The binder covers a surface of strands, helices and adjoining loops on a YbgC/FadM family acyl-CoA thioesterase from Halobacteriales. It is a nanobody of 116 residues. However plausible, the structures and binding effects described here are computed, not measured.

Target: MHDLYENDVRFEETDAQGIVFYGNYVTYQDEAFTEYLDAIGFDYQSFEDRDWDVHVVNVELDYRGSAEFRDRLVNAVRISAISESSLTFEYECRRKADDELLAEGSVTHVAVDESGSPTRIPDEFRDAVVEFQDEPPEPV

Starting binder: QLQLVESGGGLVQAGGSMRLSCAASGSIIGVLMGWHRQAPGKQRELVAAIVDVITMYTDSVKGRFTISRDNTKNTVYLQMNSLKVEDTAVYYCARSEDLNGLKFYWGQGTQVTVSS

Numbering runs sequentially along each chain, without an antibody scheme. Each design is compared with the baseline, the best binder so far, and only improvements carry forward.

Problem: The starting binder has no reliable pose, so the contacts of its CDR2 residues Val53 and Ile54 are unknown. Should V53S/I54Y be avoided?

Solution: Yes, predicted binding drops. The pose remains uncertain and offers no explanation.

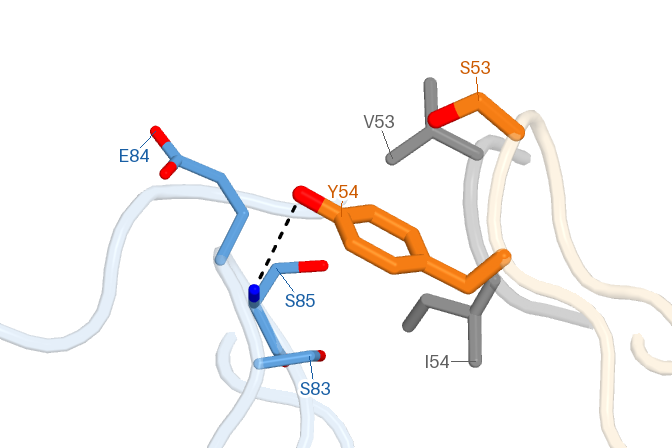
V53S/I54Y near target Ser83, Glu84 and Ser85 (blue), with old side chains gray, new ones orange, and the old binder laid onto the new pose. Here and below, any dashes link polar atoms that lie close in one sampled model; a bond that most other predictions lack is treated as absent in the text.

Problem: Would you expect I54T alone, at that same unplaced isoleucine, to destabilise the complex?

Solution: Yes, the modelled complex is likely destabilised. There are no dependable contacts to say why.

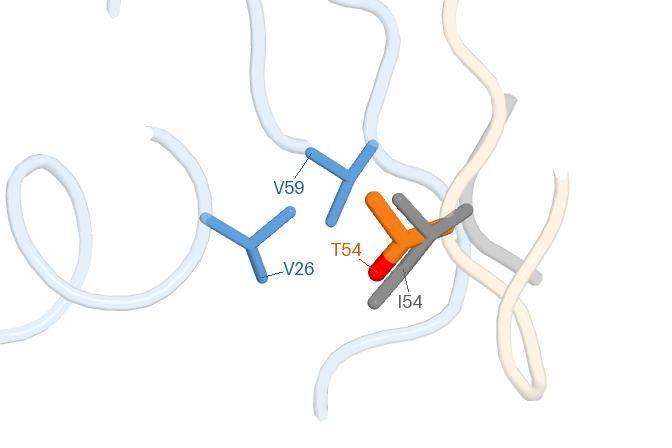
I54T with target Val26 and Val59.

Problem: Binder Met56, also in CDR2, has no established partners. Say whether M56V raises binding.

Solution: It doesn't; it lowers predicted binding, and the binder's placement stays unresolved.

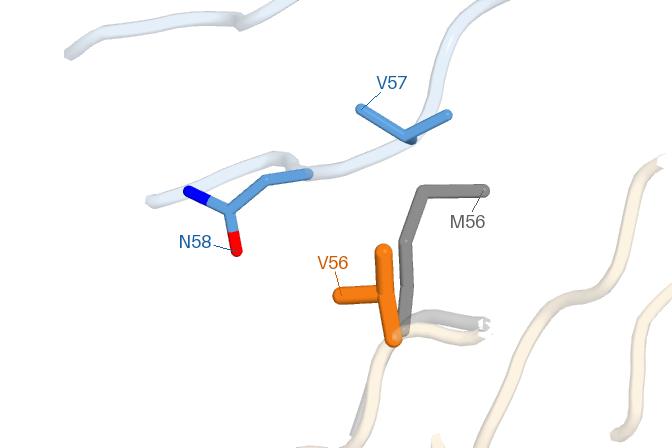
M56V near target Val57 and Asn58, with the old binder overlaid on the new pose.

Problem: Is binding lost with M56W, which gives that methionine's place to a large ring?

Solution: Yes, computed binding declines, again without a trustworthy pose to interpret.

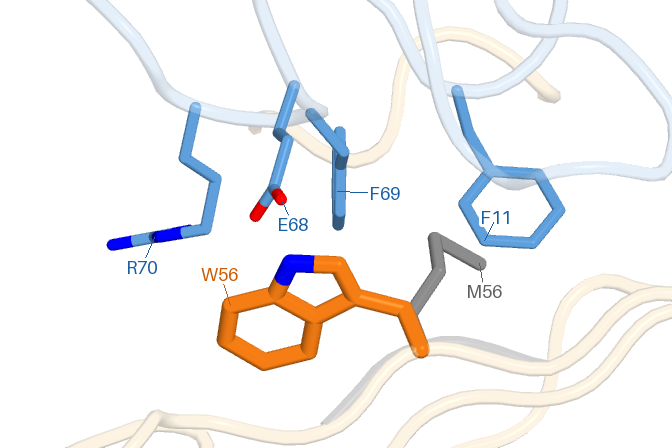
M56W near target Phe11, Glu68, Phe69 and Arg70, with the old binder superimposed.

Problem: The partners of binder Tyr57 in CDR2 are likewise unknown. What does Y57R do to the strength of the complex?

Solution: It greatly strengthens the predicted complex and becomes the baseline. In a now well-defined pose, Arg57 forms backbone hydrogen bonds with target Leu61 and Tyr63, and lies against target Asp62 in a salt bridge. The charge pairing plausibly helps align CDR2 along the target strand.

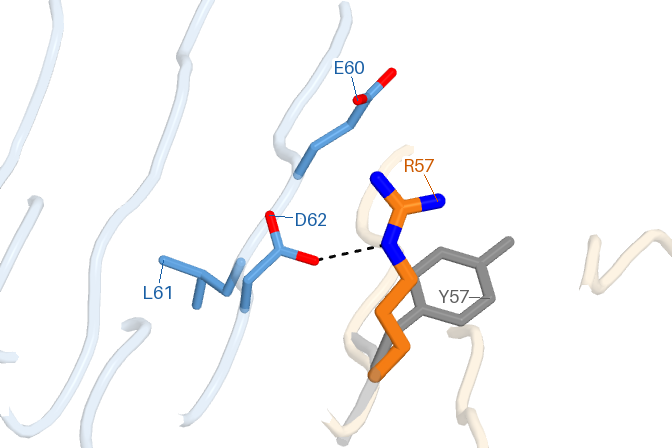
Y57R with target Glu60, Leu61 and Asp62.

Problem: In CDR2, Ala49 touches target Tyr22, while Val53 rests against target Val57 and Asn58 and bonds backbone to backbone with Val59. Is A49I/V53F predicted to strengthen or weaken binding?

Solution: It is predicted to weaken it greatly, and the pose becomes uncertain. Either larger side chain might crowd the interface.

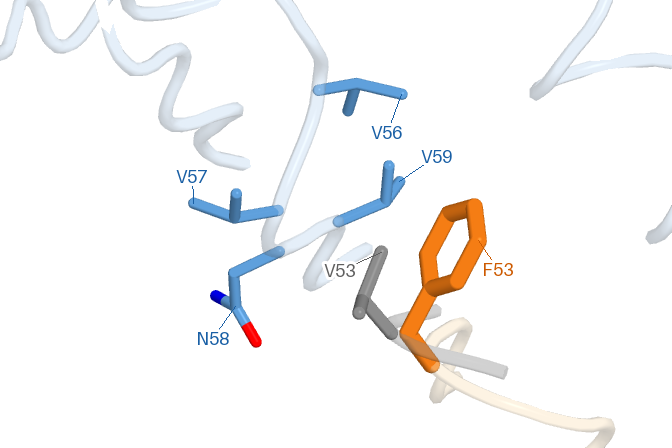
V53F with target Val56 through Val59.

Problem: Next to binder Val53 and its strand contacts, Ile54 nestles against target Val26 and Val59. Should V53L/I54Y be avoided?

Solution: Yes, predicted binding drops sharply, leaving no reliable pose. Both substitutions remove beta-branched side chains, which suit strand conformations, and tyrosine may be too bulky here. Neither is tested alone.

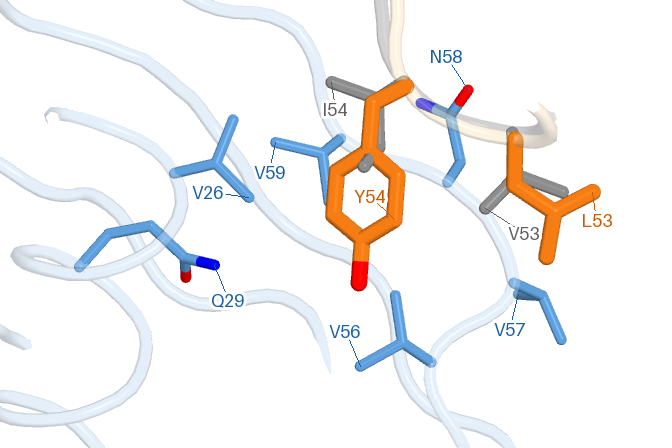
V53L/I54Y with target Val26, Gln29 and Val56 through Val59.

Problem: Gly101 in the binder's CDR3 only grazes target Phe21. Would you expect G101R to destabilise the complex?

Solution: No, the modelled complex is likely stabilised, and G101R joins the baseline. Arg101 still hardly meets Phe21, but binder Asn100 gains hydrogen bonds to target Asn24 and Thr27. Replacing flexible glycine may favor a loop shape that positions its neighbour.

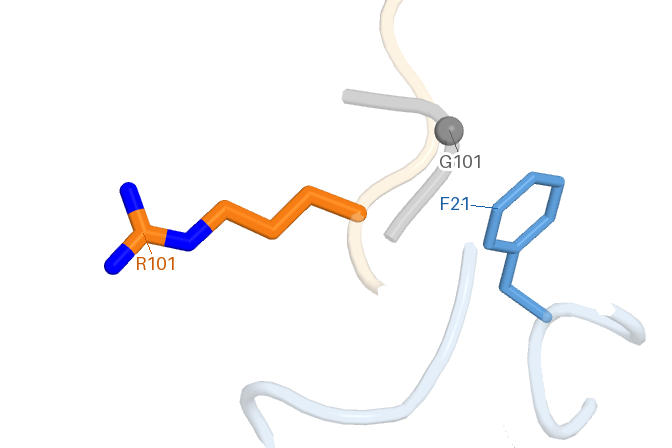
G101R with target Phe21.

Problem: Binder Asn100 now hydrogen-bonds to Asn24 and Thr27 on a target helix. Say whether N100G raises binding.

Solution: It doesn't; it lowers predicted binding. Glycine keeps the backbone bond to Asn24 but loses the side-chain bonds to both residues, which probably explains the decline.

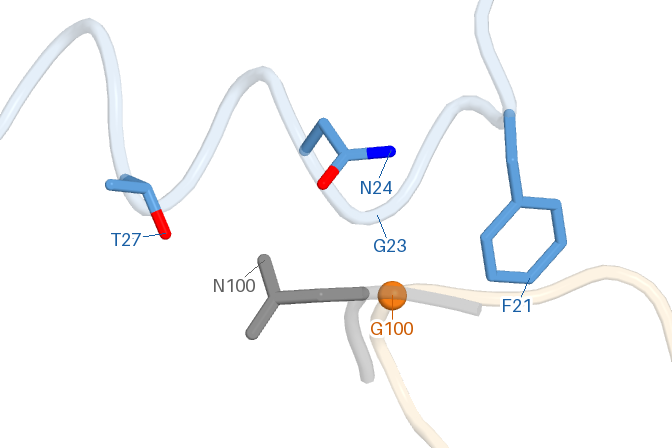
N100G with target Phe21, Gly23, Asn24 and Thr27.

Problem: In CDR3, Asp98 brushes target Phe21, and Phe104 lies against target Phe21 and Tyr22. Is binding lost with D98R/F104I?

Solution: Yes, computed binding declines steeply, and the binder cannot be placed reliably. Lost aromatic packing is a plausible cause, though the charge reversal may also matter.

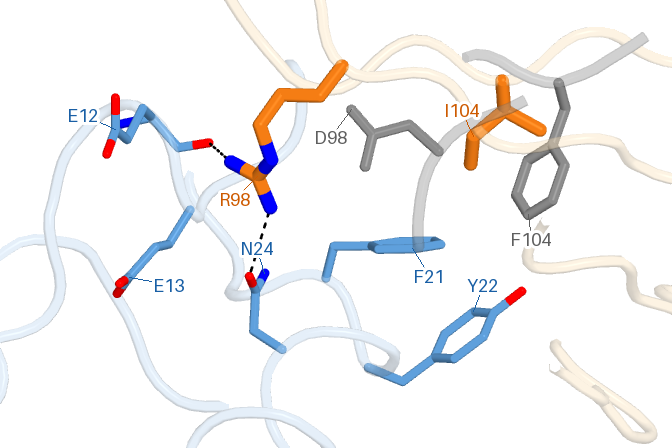
D98R/F104I with target Glu12, Glu13, Phe21, Tyr22 and Asn24.

Problem: Leu32 in CDR1 contacts target Phe21, and binder Met56 sits among target Tyr22, Leu61 and Tyr63. What does L32T/M56G do to the strength of the complex?

Solution: It severely weakens the predicted complex, leaving the pose unresolved. Both substitutions remove hydrophobic bulk that probably supports the interface, but their effects cannot be separated.

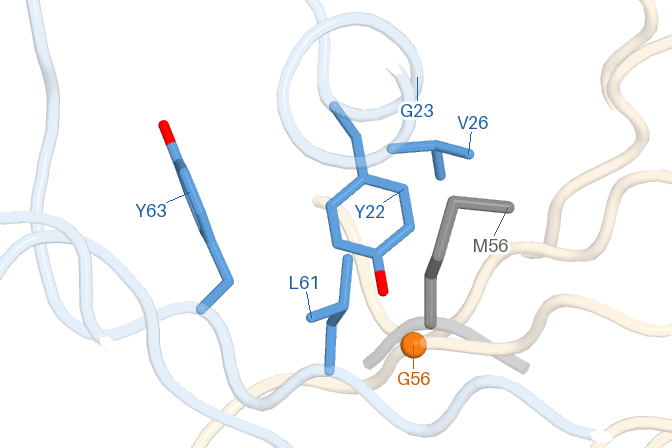
M56G with target Tyr22, Gly23, Val26, Leu61 and Tyr63.

Problem: Leu102 in CDR3 touches target loop residues Asp15 and Phe21. Is L102I predicted to strengthen or weaken binding?

Solution: Neither; predicted binding stays about the same, and the baseline keeps leucine. Isoleucine reaches both partners, suggesting that exact shape matters little here.

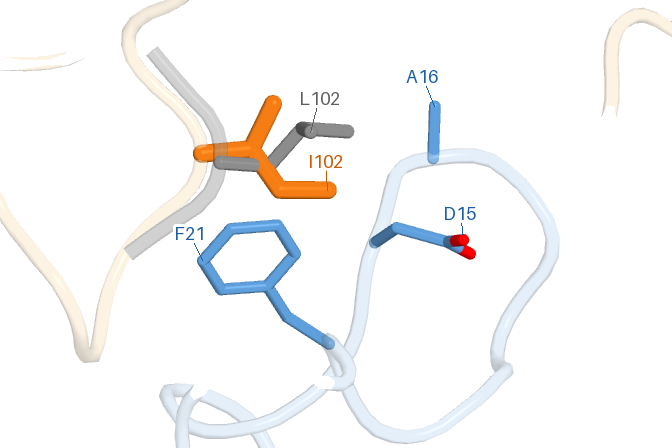
L102I with target Asp15, Ala16 and Phe21.

Problem: Binder Val53 lies along target Val57, Asn58 and Val59. Should V53K be avoided?

Solution: Yes, predicted binding drops. Lysine retains the Val57 contact and the backbone bond to Val59 but loses Asn58. Compact valine seems to fit this strand better than a long, charged chain.

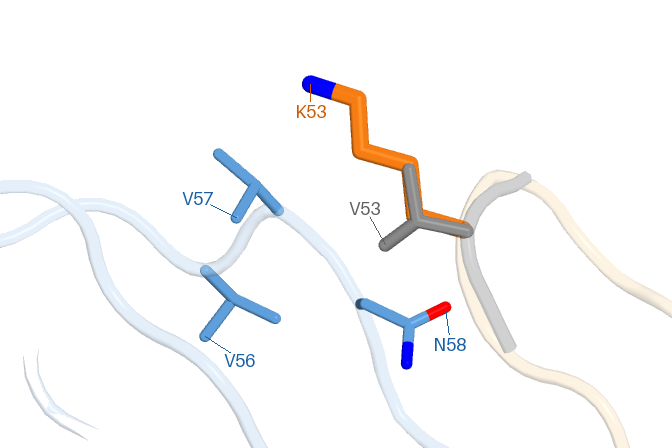
V53K with target Val56, Val57 and Asn58.

Problem: Thr55 in CDR2 pairs its backbone with target Val59 and Leu61, while binder Arg101 skims target Phe21. Would you expect T55Y/R101S to destabilise the complex?

Solution: Yes, the modelled complex is likely much less stable. Tyr55 keeps the pairing and adds contact with target Glu60, and Ser101 still skims Phe21. However, binder Leu32 loses Phe21, and binder Asn100 loses its backbone bond to target Asn24 and its bond to Thr27. Either substitution could be shifting the loops.

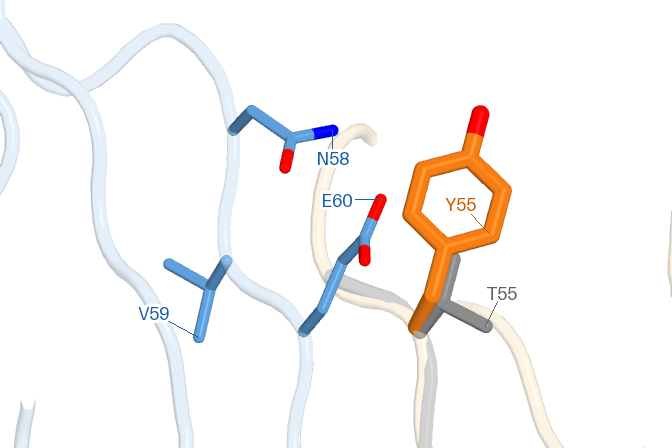
T55Y with target Asn58, Val59 and Glu60.

Problem: Binder Arg101 makes only marginal contact with target Phe21. Say whether R101W raises binding.

Solution: It doesn't; it lowers predicted binding. Tryptophan settles against Phe21, but binder Leu99 loses target Gly23 and Val26, and binder Asn100 loses its backbone bond to target Asn24. Accommodating the ring apparently displaces its neighbours.

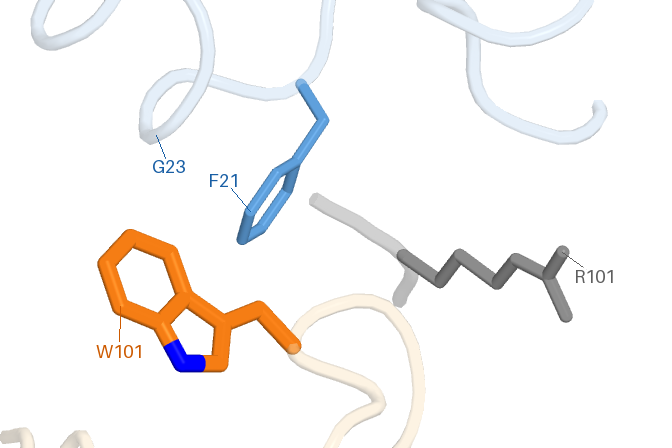
R101W near target Phe21 and Gly23, with the old binder overlaid on the new pose.

Problem: Binder Thr55 bonds to the backbone of target Val59 and Leu61, and binder Leu102 meets target Asp15 and Phe21. Is binding lost with T55I/L102K?

Solution: No, predicted binding is gained, and both substitutions enter the baseline. Those contacts persist, while new salt bridges link Lys102 to target Asp15 and binder Arg57 to target Glu60. Isoleucine's preference for strands and the added charge pairs could each contribute.

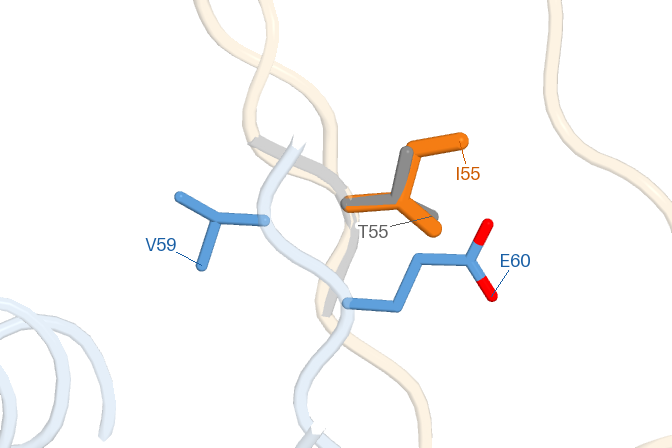
T55I with target Val59 and Glu60.

Problem: Binder Lys102 touches target Phe21 and forms a salt bridge with target Asp15. What does K102N do to the strength of the complex?

Solution: Nothing notable is predicted, so lysine stays. Asparagine keeps only the Phe21 contact, making the salt bridge look dispensable. This hints that Ile55 matters more to the preceding gain, although T55I is not tested alone.

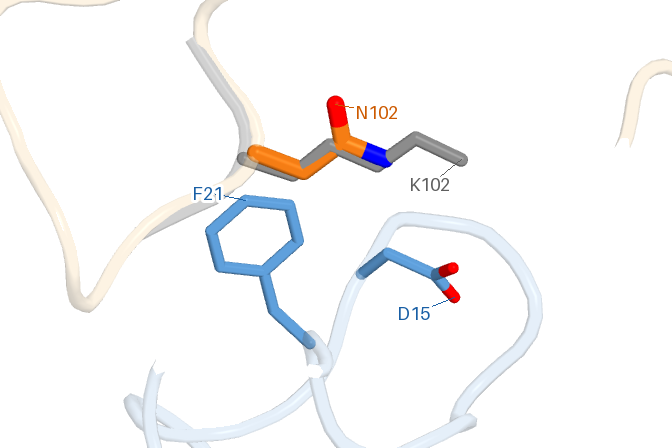
K102N with target Asp15 and Phe21.

Problem: Binder Phe104 rests against target Phe21 and Tyr22. Is F104Y predicted to strengthen or weaken binding?

Solution: It is predicted to weaken it. Tyrosine keeps both contacts and hydrogen-bonds to Tyr22, but His36 in the binder's framework loses its own bond to that residue. The exchange appears unfavorable, perhaps because the added hydroxyl is costly to bury.

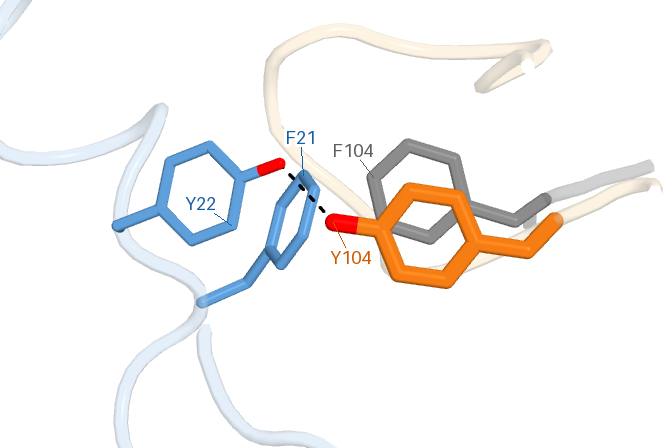
F104Y with target Phe21 and Tyr22.

The best design overall carries T55I/Y57R/G101R/L102K. It ranks far above the start in predicted binding, with a confidently modelled interface.

Final binder: QLQLVESGGGLVQAGGSMRLSCAASGSIIGVLMGWHRQAPGKQRELVAAIVDVIIMRTDSVKGRFTISRDNTKNTVYLQMNSLKVEDTAVYYCARSEDLNRKKFYWGQGTQVTVSS

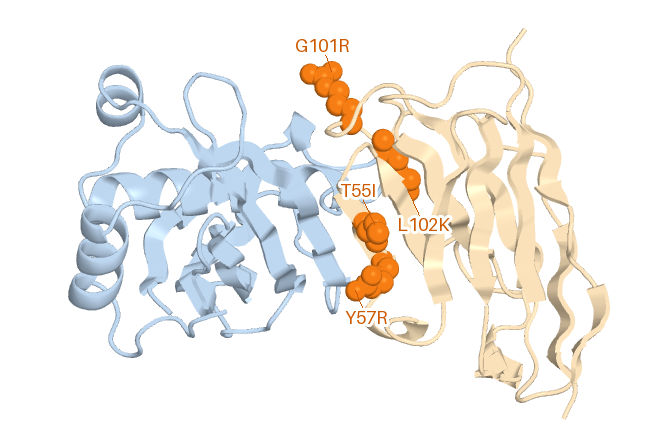
The final complex, with the target pale blue, the binder pale orange, and side chains that differ from the start as orange spheres.

The predictions favor a binder whose CDR2 pairs backbone to backbone with the target strand from Val59 to Tyr63. Binder Arg57, facing target Glu60 and Asp62, brings the largest gain. Beside it, the favored binder residues are beta-branched Val53, Ile54 and Ile55, with hydrophobic Met56 against target Tyr22, Leu61 and Tyr63.

Around target Phe21 and Tyr22, they favor nonpolar Leu32 and Phe104 on the binder, with its His36 hydrogen bond intact. In CDR3, Asn100 supplies polar bonds to the target helix, arginine fares best of the residues tried at 101, and position 102 tolerates several side chains. The predictions argue against lysine at binder position 53, combined increases in bulk among 49, 53 and 54, stripping away hydrophobic packing, and adding a contact at the expense of neighbouring ones.